The binder covers a surface formed mainly by β-strands of the target, a Caulobacter MmcQ/YjbR family DNA-binding protein, together with neighbouring loops and the edge of a helix. This surface mixes aliphatic and aromatic side chains with threonines and positively charged residues. All structures and changes in binding described here are computed predictions, and none is a measurement.

Target sequence: MTPDAFIAIASGLAMVKAKTVLGAMRFAASGKTFATVGWPEAGWAVVKLAPADQGDLVSASAGVAPEPGERGRKGITLLHLRDVSEVTAKRVLIAAWQNALAPQHSVAKTG

Starting binder, a 92-residue minibinder: MNRKEIIKALEKVLEPEPFEDAKIVVGLLDYAKYDPGIKKLLKEFIKVLRKLQKLKEAGFENSKIFKELRKRLRKIFQDILMLVWWTFDVDQ

Modelled complex:
Amino acid sequence: MTPDAFIAIASGLAMVKAKTVLGAMRFAASGKTFATVGWPEAGWAVVKLAPADQGDLVSASAGVAPEPGERGRKGITLLHLRDVSEVTAKRVLIAAWQNALAPQHSVAKTG
Amino acid sequence: MNRKEIIKALEKVLEPEPFEDAKIVVGLLDYAKYDPGIKKLLKEFIKVLRKLQKLKEAGFENSKIFKELRKRLRKIFQDILMLVWWTFDVDQ
């Protein structure tokens, strides 16, 4: 799918704020970033999934992979949008958005 | 190089095309001390920034190499920003 189509799905979710930063678009819900589009390069997106949701979506879907290393183990997930279907994108974005709205575990807060 | 020096150097080498959020984003570089991968990217960022400064002082700001290094600098900066946000779950 195209980056613009993915952006349209993300922007259609409730309570979402979007901002462009250094050429990438960042989506947040309740002050938590759940998706970016245009990083690590054009045609890529990143989402944050609960680890259980990540496992399910990675195994079920083309173009969906955990980021290598500790970030991937914490749910940071790469999307190669060219290989991602619209159905998969909706599933991934809804799961990431729900995770952003869920109560945060105490481990990851900075600031 | 400290934060103030980085901001001044960025403003000079990126004229007339400044980073839109450079001042806000530079504050996030303090997180580099908590992540070895981000720290490595910061070292490379400073190295490229110093090369750009030298090239500009020598009058090479319109050269192909200067333009390519500016693109590299912007990419490293974007990488640091995105990795800080994703590594530390920084709220707005």

The starting binder engages the target through its fourth helix. Binder Phe77, Gln78 and Leu81 gather around target Leu22, while binder Asp79, Met82 and Leu83 meet target Trp39. Further along the helix, Trp85 and Trp86 lie against the target's strands. Each step makes one or two substitutions in the running best, initially this design, and is compared with it.

Step 1, W85E, gives a poorer predicted binder. Binder Trp85 rests against target Val21 and Arg26, whereas the glutamate variant cannot be placed reliably on the target. A carboxylate might be expected to pair with the arginine, but a nearby opposite charge does not guarantee a gain, perhaps because removing water from glutamate is costly. The starting design is retained.

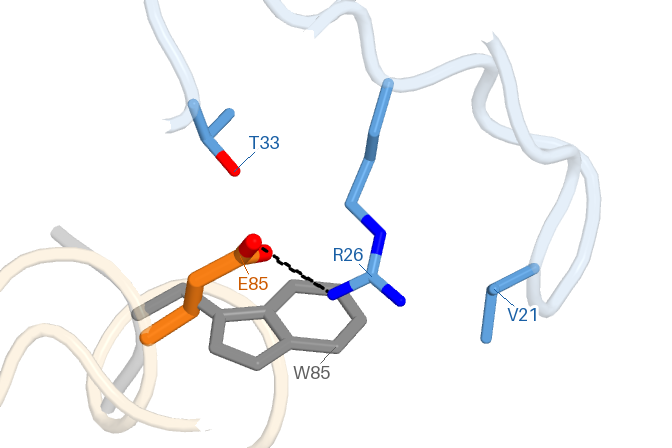
W85E is shown beside target Val21, Arg26 and Thr33, with the old side chain in gray, the new one in orange and target residues in blue. The close-ups each come from a single predicted structure, whose polar contacts are dashed; the discussion ignores those that don't recur across predictions.

In step 2, D89Y+V90Y, predicted affinity decreases sharply. Both residues belong to the binder's C-terminal loop, where Asp89 grazes target Lys32 and Lys48 and Val90 grazes target Arg26. No dependable binding geometry emerges with the tyrosines. Added bulk or the loss of an acid near the lysines may be responsible, and the pair is discarded.

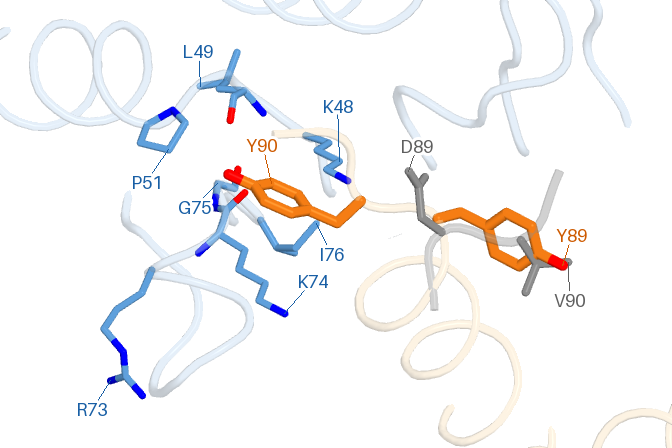
D89Y+V90Y is shown with the variant laid onto the earlier design's pose, near target Lys48, Arg73, Lys74 and Ile76.

Step 3, D79L+W86S, is predicted to be strongly deleterious. Binder Asp79 hydrogen-bonds to target Trp39, and binder Trp86 covers a broad target patch that includes Thr33, Thr36, Val46, Lys48 and Ile76. A leucine side chain cannot form that bond, and serine offers little nonpolar surface. Either loss could matter, but the variant's placement is uncertain, and it is set aside.

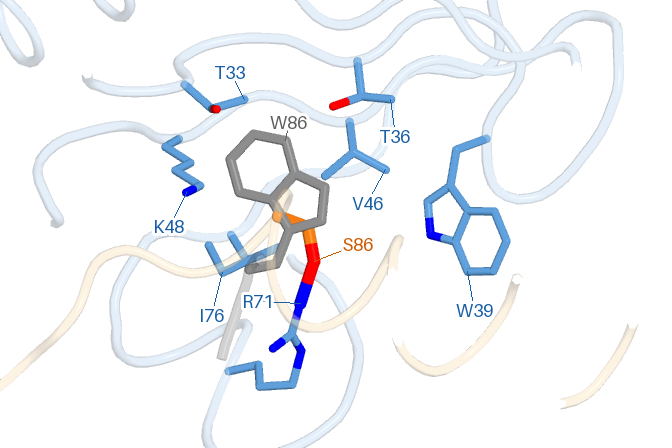
W86S is shown among target Thr33, Thr36, Trp39, Val46, Lys48, Arg71 and Ile76.

Step 4, W85Q, is predicted to be neutral. Binder residue 85 trades its packing against target Val21 and Arg26 for a hydrogen bond to Arg26 and contact with Thr33. Binder Met82 also reaches target Arg26, and binder Asp91 hydrogen-bonds to target Thr33. These contacts appear to compensate for the ring, suggesting that charge contributes to the glutamate result. The running best keeps Trp85.

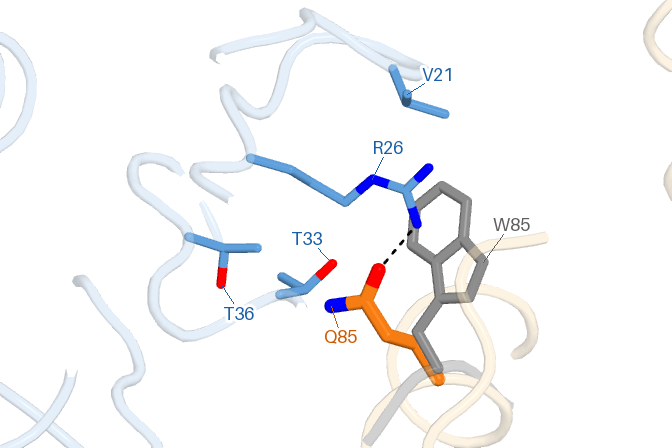
W85Q is shown with target Val21, Arg26, Thr33 and Thr36.

The variant of step 5, D79T, underperforms in silico. It replaces the binder carboxylate that accepts a hydrogen bond from target Trp39, and no well-defined complex is obtained. Threonine may be too short to preserve the bond, and its β-branched side chain is not ideal in a helix. Asp79 stays.

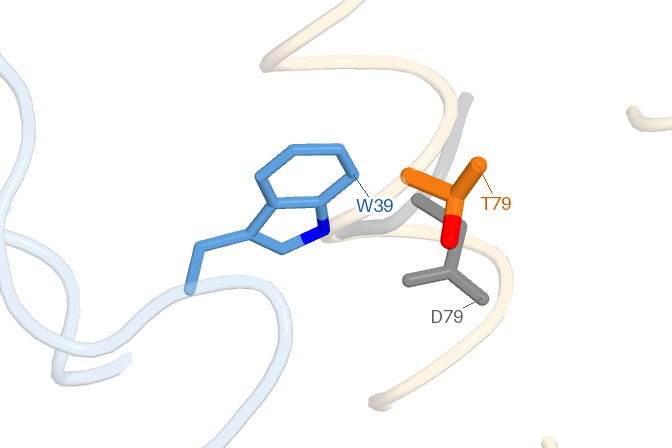
D79T is shown next to target Trp39.

With R74I+Q92N in step 6, predicted affinity increases greatly. Binder Arg74 has no persistent target contact, whereas Ile74 just reaches target Leu22. Binder residue 92 gives up faint contacts with target Arg26 and Gly31. Elsewhere, binder Asp21 in the second helix now lies against target Val21 and Leu22 and hydrogen-bonds to the Leu22 backbone, while binder Leu83 and Thr87 release target Arg71. Recruiting a second helix may explain the gain, although neither substitution can be credited alone. Both enter the running best.

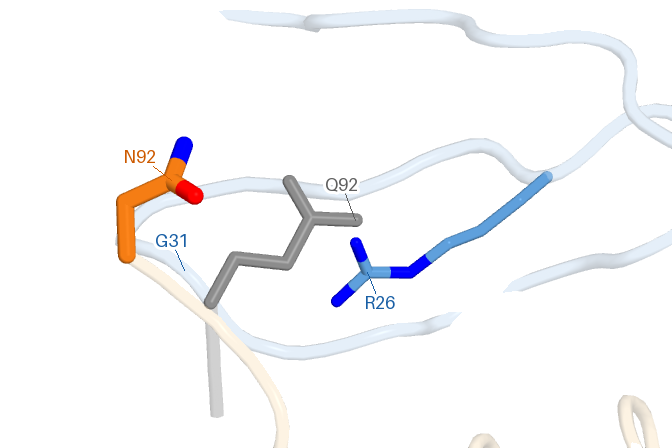
Q92N is shown with target Arg26 and Gly31.

Step 7, P18A, leaves predicted affinity essentially unchanged. Proline and alanine at this position in the binder's second helix both only skim target Leu22, so the site appears peripheral. A new contact between binder Trp85 and target Thr36 brings no evident advantage, and the substitution is not carried forward.

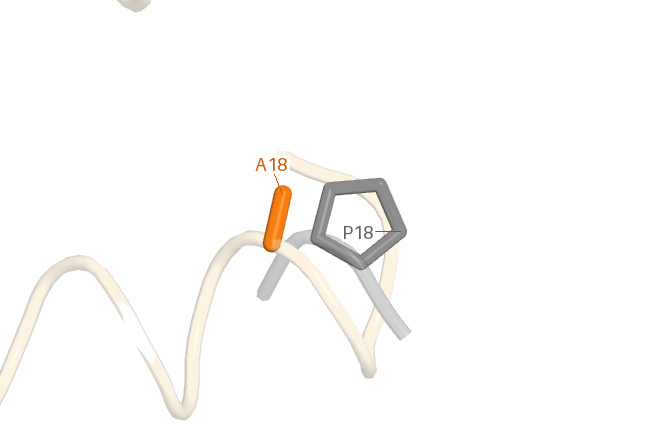
P18A is shown with no target residue close enough to be drawn.

For L81V+D89G in step 8, the predicted effect is negative. Binder Leu81 sits against target Val21, which the shorter valine hardly reaches, and Gly89 loses the marginal contact of Asp89 with target Gly31. Binder Gln78 gains packing against target Leu22. Looser contact at Val21 or a more flexible binder tail could outweigh that gain. Neither substitution is kept.

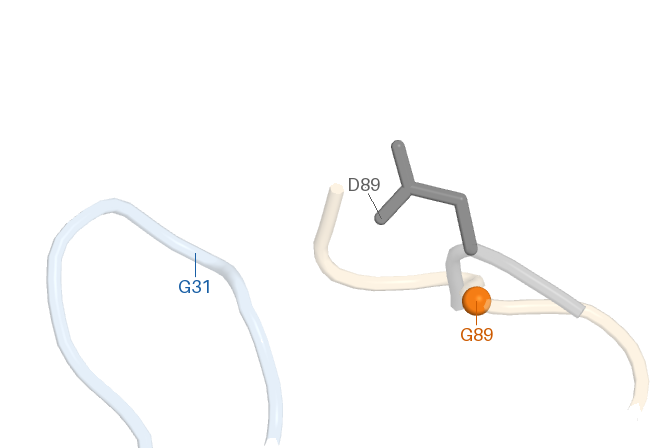
D89G is shown near target Gly31.

Step 9, V25Y, yields a better predicted binder. Val25, in the binder's second helix, only brushes target Val21 and Leu22. Tyrosine extends far enough to lie against Val21 and hydrogen-bond to the backbone of target Thr20. Binder Gln78 and Met82 also gain contacts with target Val21, although Met82 leaves target Ala24 and binder Val90 loses a backbone hydrogen bond to target Arg26. A ring with a polar tip plausibly suits a strand offering both nonpolar surface and accessible backbone. Tyr25 joins the running best.

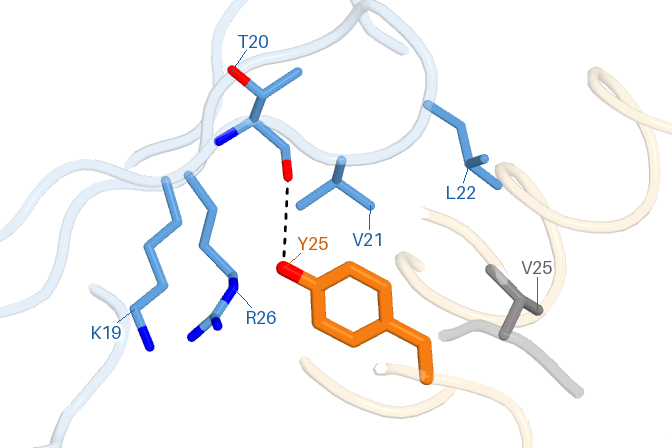
V25Y is shown with target Lys19, Thr20, Val21, Leu22 and Arg26.

In step 10, W86L outperforms the running best in silico. Leucine covers less of the target than tryptophan, giving up Thr33 through Thr36 and Val47, but it retains Trp39, Val46 and Ile76, and its backbone hydrogen-bonds to target Lys48. Binder Met82 shifts from target Val21 and Thr36 to Ala24 and Arg26, and binder Leu83 regains target Arg71. A smaller hydrophobic side chain may let the helix seat more comfortably. Leu86 is carried forward.

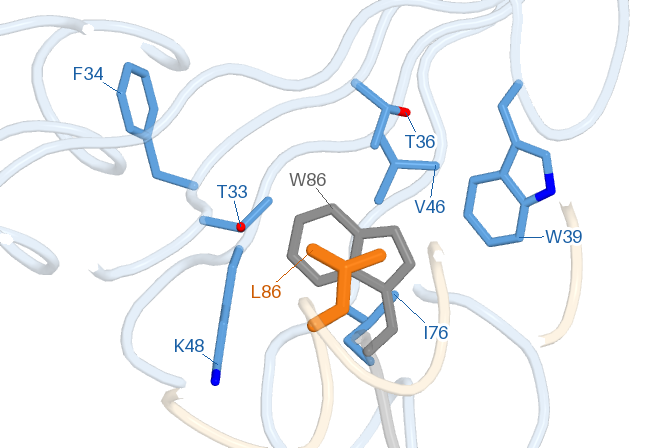
W86L is shown among target Thr33, Phe34, Thr36, Trp39, Val46, Lys48 and Ile76.

The predicted effect of step 11, L86D, is strongly negative. Binder Asp86 still touches target Ile76 and forms a salt bridge with target Arg71, but it loses leucine's contacts with Trp39 and Val46 and the backbone bond to Lys48. Binder Met82 and Trp85 also lose packing. The ion pair apparently cannot repay the cost of placing a charge at this nonpolar patch, and Leu86 remains.

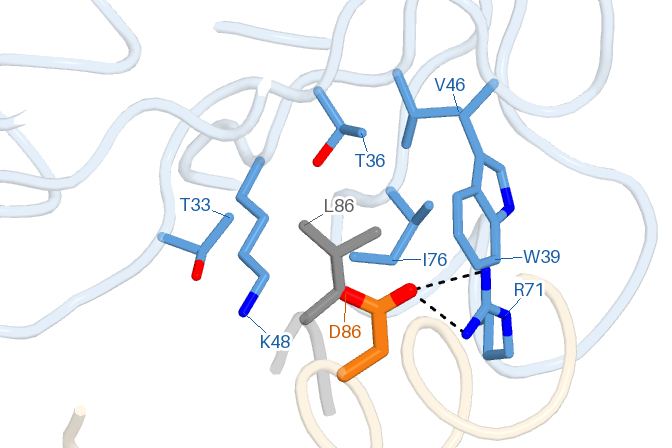
L86D is shown with target Trp39, Val46, Lys48, Arg71 and Ile76.

Step 12, Q78W+L86W, produces a much poorer predicted binder. Binder Trp78 spreads over target Val21, Leu22, Ala24 and Trp39 but lacks glutamine's hydrogen bond to the Leu22 backbone. The bond from binder Lys75 to the backbone of target Pro40 also disappears, while Trp86 recovers most of its former footprint. Reversing step 10 probably accounts for part of the decline, and the lost hydrogen bonds may add to it. The running best stands.

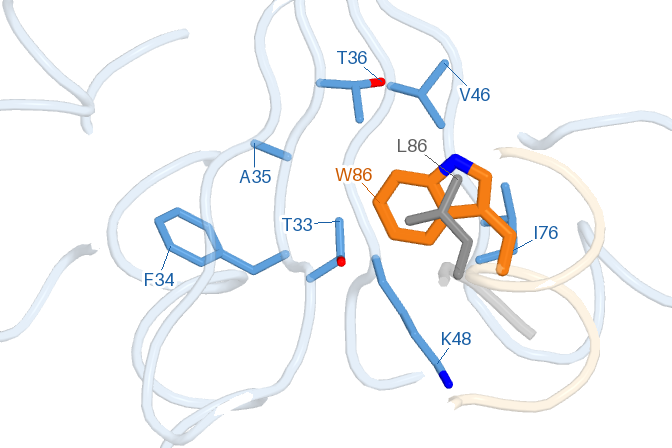
L86W is shown against target Thr33, Phe34, Ala35, Thr36, Val46, Lys48 and Ile76.

With W85S+D89E in step 13, predicted affinity decreases steeply. Binder Ser85 hydrogen-bonds to target Arg26 and still meets Thr33, but tryptophan's packing against Val21 and Arg26 is gone. Binder Asp89, which by now lies against target Lys32 and forms a salt bridge with Lys48, gives way to a glutamate that engages target Gln104 instead. Binder Asp21 also loses its bond to target Leu22. Either substitution could be responsible, and both are dropped.

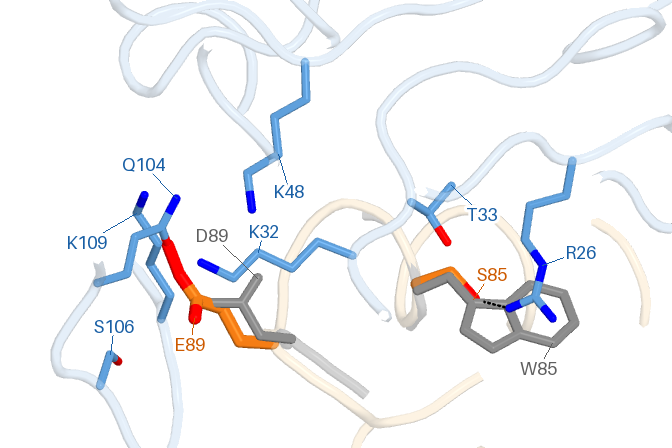
W85S+D89E is shown with target Arg26, Lys32, Thr33, Lys48 and Gln104.

Step 14, A22Q+W85Q, is predicted to be deleterious. Binder Gln22 presses against target Leu22, which alanine only grazes, and Gln85 hydrogen-bonds to target Arg26 but leaves target Val21. Target Leu22 gains contact with binder Leu81 while losing binder Ile74 and the hydrogen bond with binder Asp21. Since W85Q alone is predicted to be neutral in an earlier background, crowding by Gln22 is a plausible but unproven cause. The pair is not adopted.

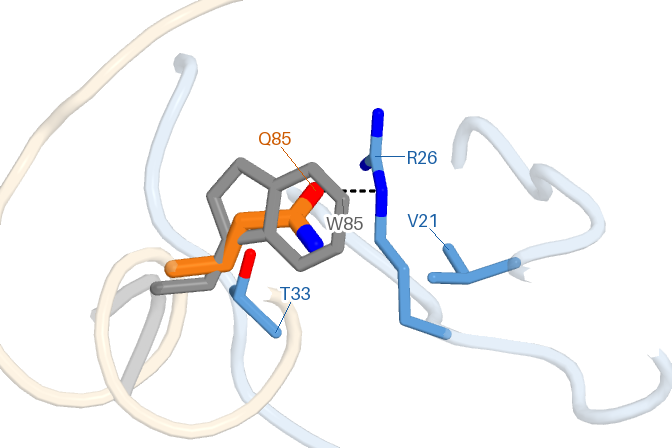
W85Q is shown beside target Val21, Arg26 and Thr33.

In step 15, K75F+Q78Y underperforms in silico by a wide margin. Binder Lys75 and Gln78 hydrogen-bond to the target backbone at Pro40 and Leu22, respectively. Both aromatic replacements lean on target Leu22 and make neither bond, and binder Asp21, Tyr25 and Phe77 lose contacts with target Val21 or Leu22. The rings seem to displace existing partners from an already occupied site. Lys75 and Gln78 are retained.

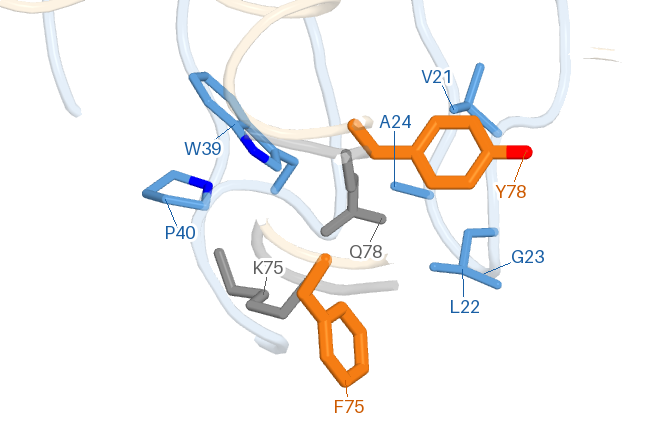
K75F+Q78Y is shown with target Val21, Leu22, Gly23, Ala24, Trp39 and Pro40.

For step 16, L81F+T87F, the predicted effect is negative. Binder Leu81 and Thr87 make only glancing contacts in the running best, whereas Phe81 rests on target Leu22 and Phe87 on target Arg71 and Lys74. These added contacts do not explain the decline. The running best is unchanged.

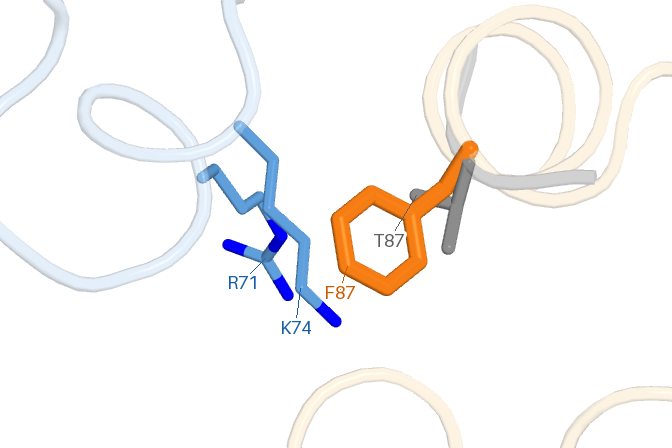
T87F is shown next to target Arg71 and Lys74.

Step 17, D21E+L83K, is predicted to be neutral. Binder Glu21 preserves the hydrogen bond to the backbone of target Leu22 and adds contact with target Val21, which binder Tyr25 relinquishes. Binder Lys83 lies against target Trp39 and Arg71 as leucine does, presumably through its aliphatic stem, but brings a positive charge close to the arginine. The substitutions may each be tolerated or may offset one another, and neither is kept.

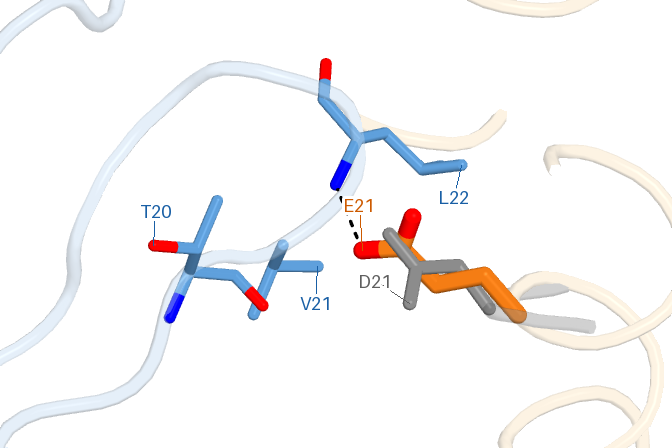
D21E is shown with target Thr20, Val21 and Leu22.

Step 18, A22S, gives a far poorer predicted binder. The light contact of binder Ala22 with target Leu22 disappears with serine. So do the bond from binder Asp21 to the Leu22 backbone and the packing of binder Tyr25 and Phe77 against target Val21 and Leu22, respectively. Serine is more polar and less helix-favoring than alanine, so it may unsettle the second helix and its neighbours. Ala22 is retained.

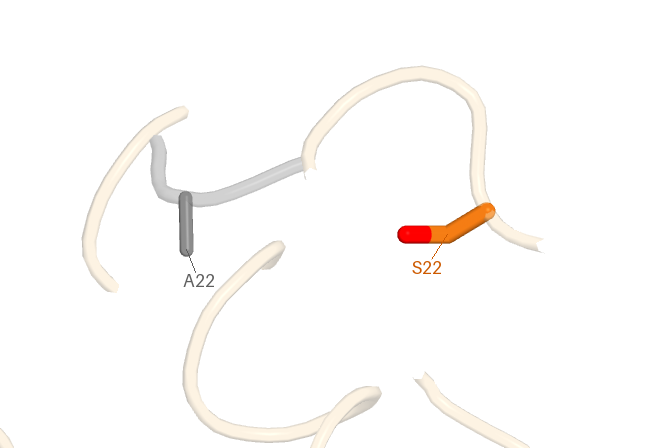
A22S is shown with the old binder laid onto the new pose and no target residue close enough to be drawn.

The best design overall carries V25Y+R74I+W86L+Q92N. It is a far better predicted binder than the starting design, and its interface is modelled with confidence.

Final sequence: MNRKEIIKALEKVLEPEPFEDAKIYVGLLDYAKYDPGIKKLLKEFIKVLRKLQKLKEAGFENSKIFKELRKRLIKIFQDILMLVWLTFDVDN

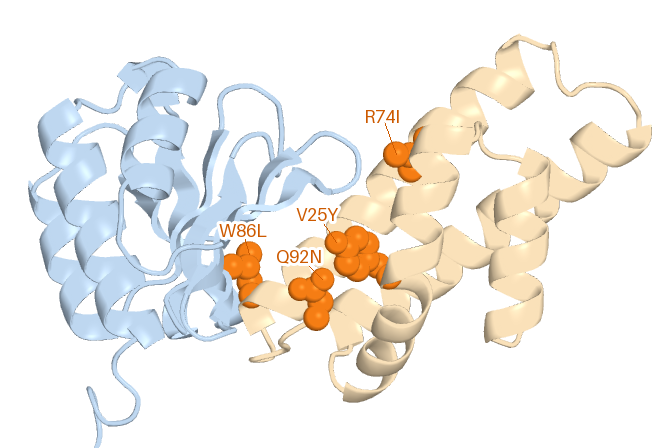
The whole final complex is shown with the target in pale blue, the binder in pale orange and the side chains that differ from the start as orange spheres.

The predictions favor a binder that holds target Val21 and Leu22 with two helices. The binder's second helix supplies a hydrogen-bond acceptor at position 21, a small alanine at 22 and a tyrosine at 25. Its fourth helix adds nonpolar Ile74 and Phe77, together with polar Lys75, Gln78 and Asp79, which bond respectively to the target's Pro40 backbone, Leu22 backbone and Trp39. Binder Met82 and Leu83 provide nonpolar cover for Trp39, and at position 86 leucine is preferred to tryptophan against target Val46 and Ile76. Binder position 85 carries tryptophan, with glutamine tolerated in the starting background, and Asp89 in the tail pairs with target Lys48.

The predictions disfavor an acid at binder position 85 or 86, serine at 22 and threonine at 79. Variants that put aromatic rings at 75 and 78, at 81 and 87, or in the tail, or that replace Asp89, also fare worse, although that evidence comes from paired substitutions. Overall, the modelled interface rewards nonpolar side chains sized to their sites and intact hydrogen bonds to the target backbone more than it rewards extra bulk.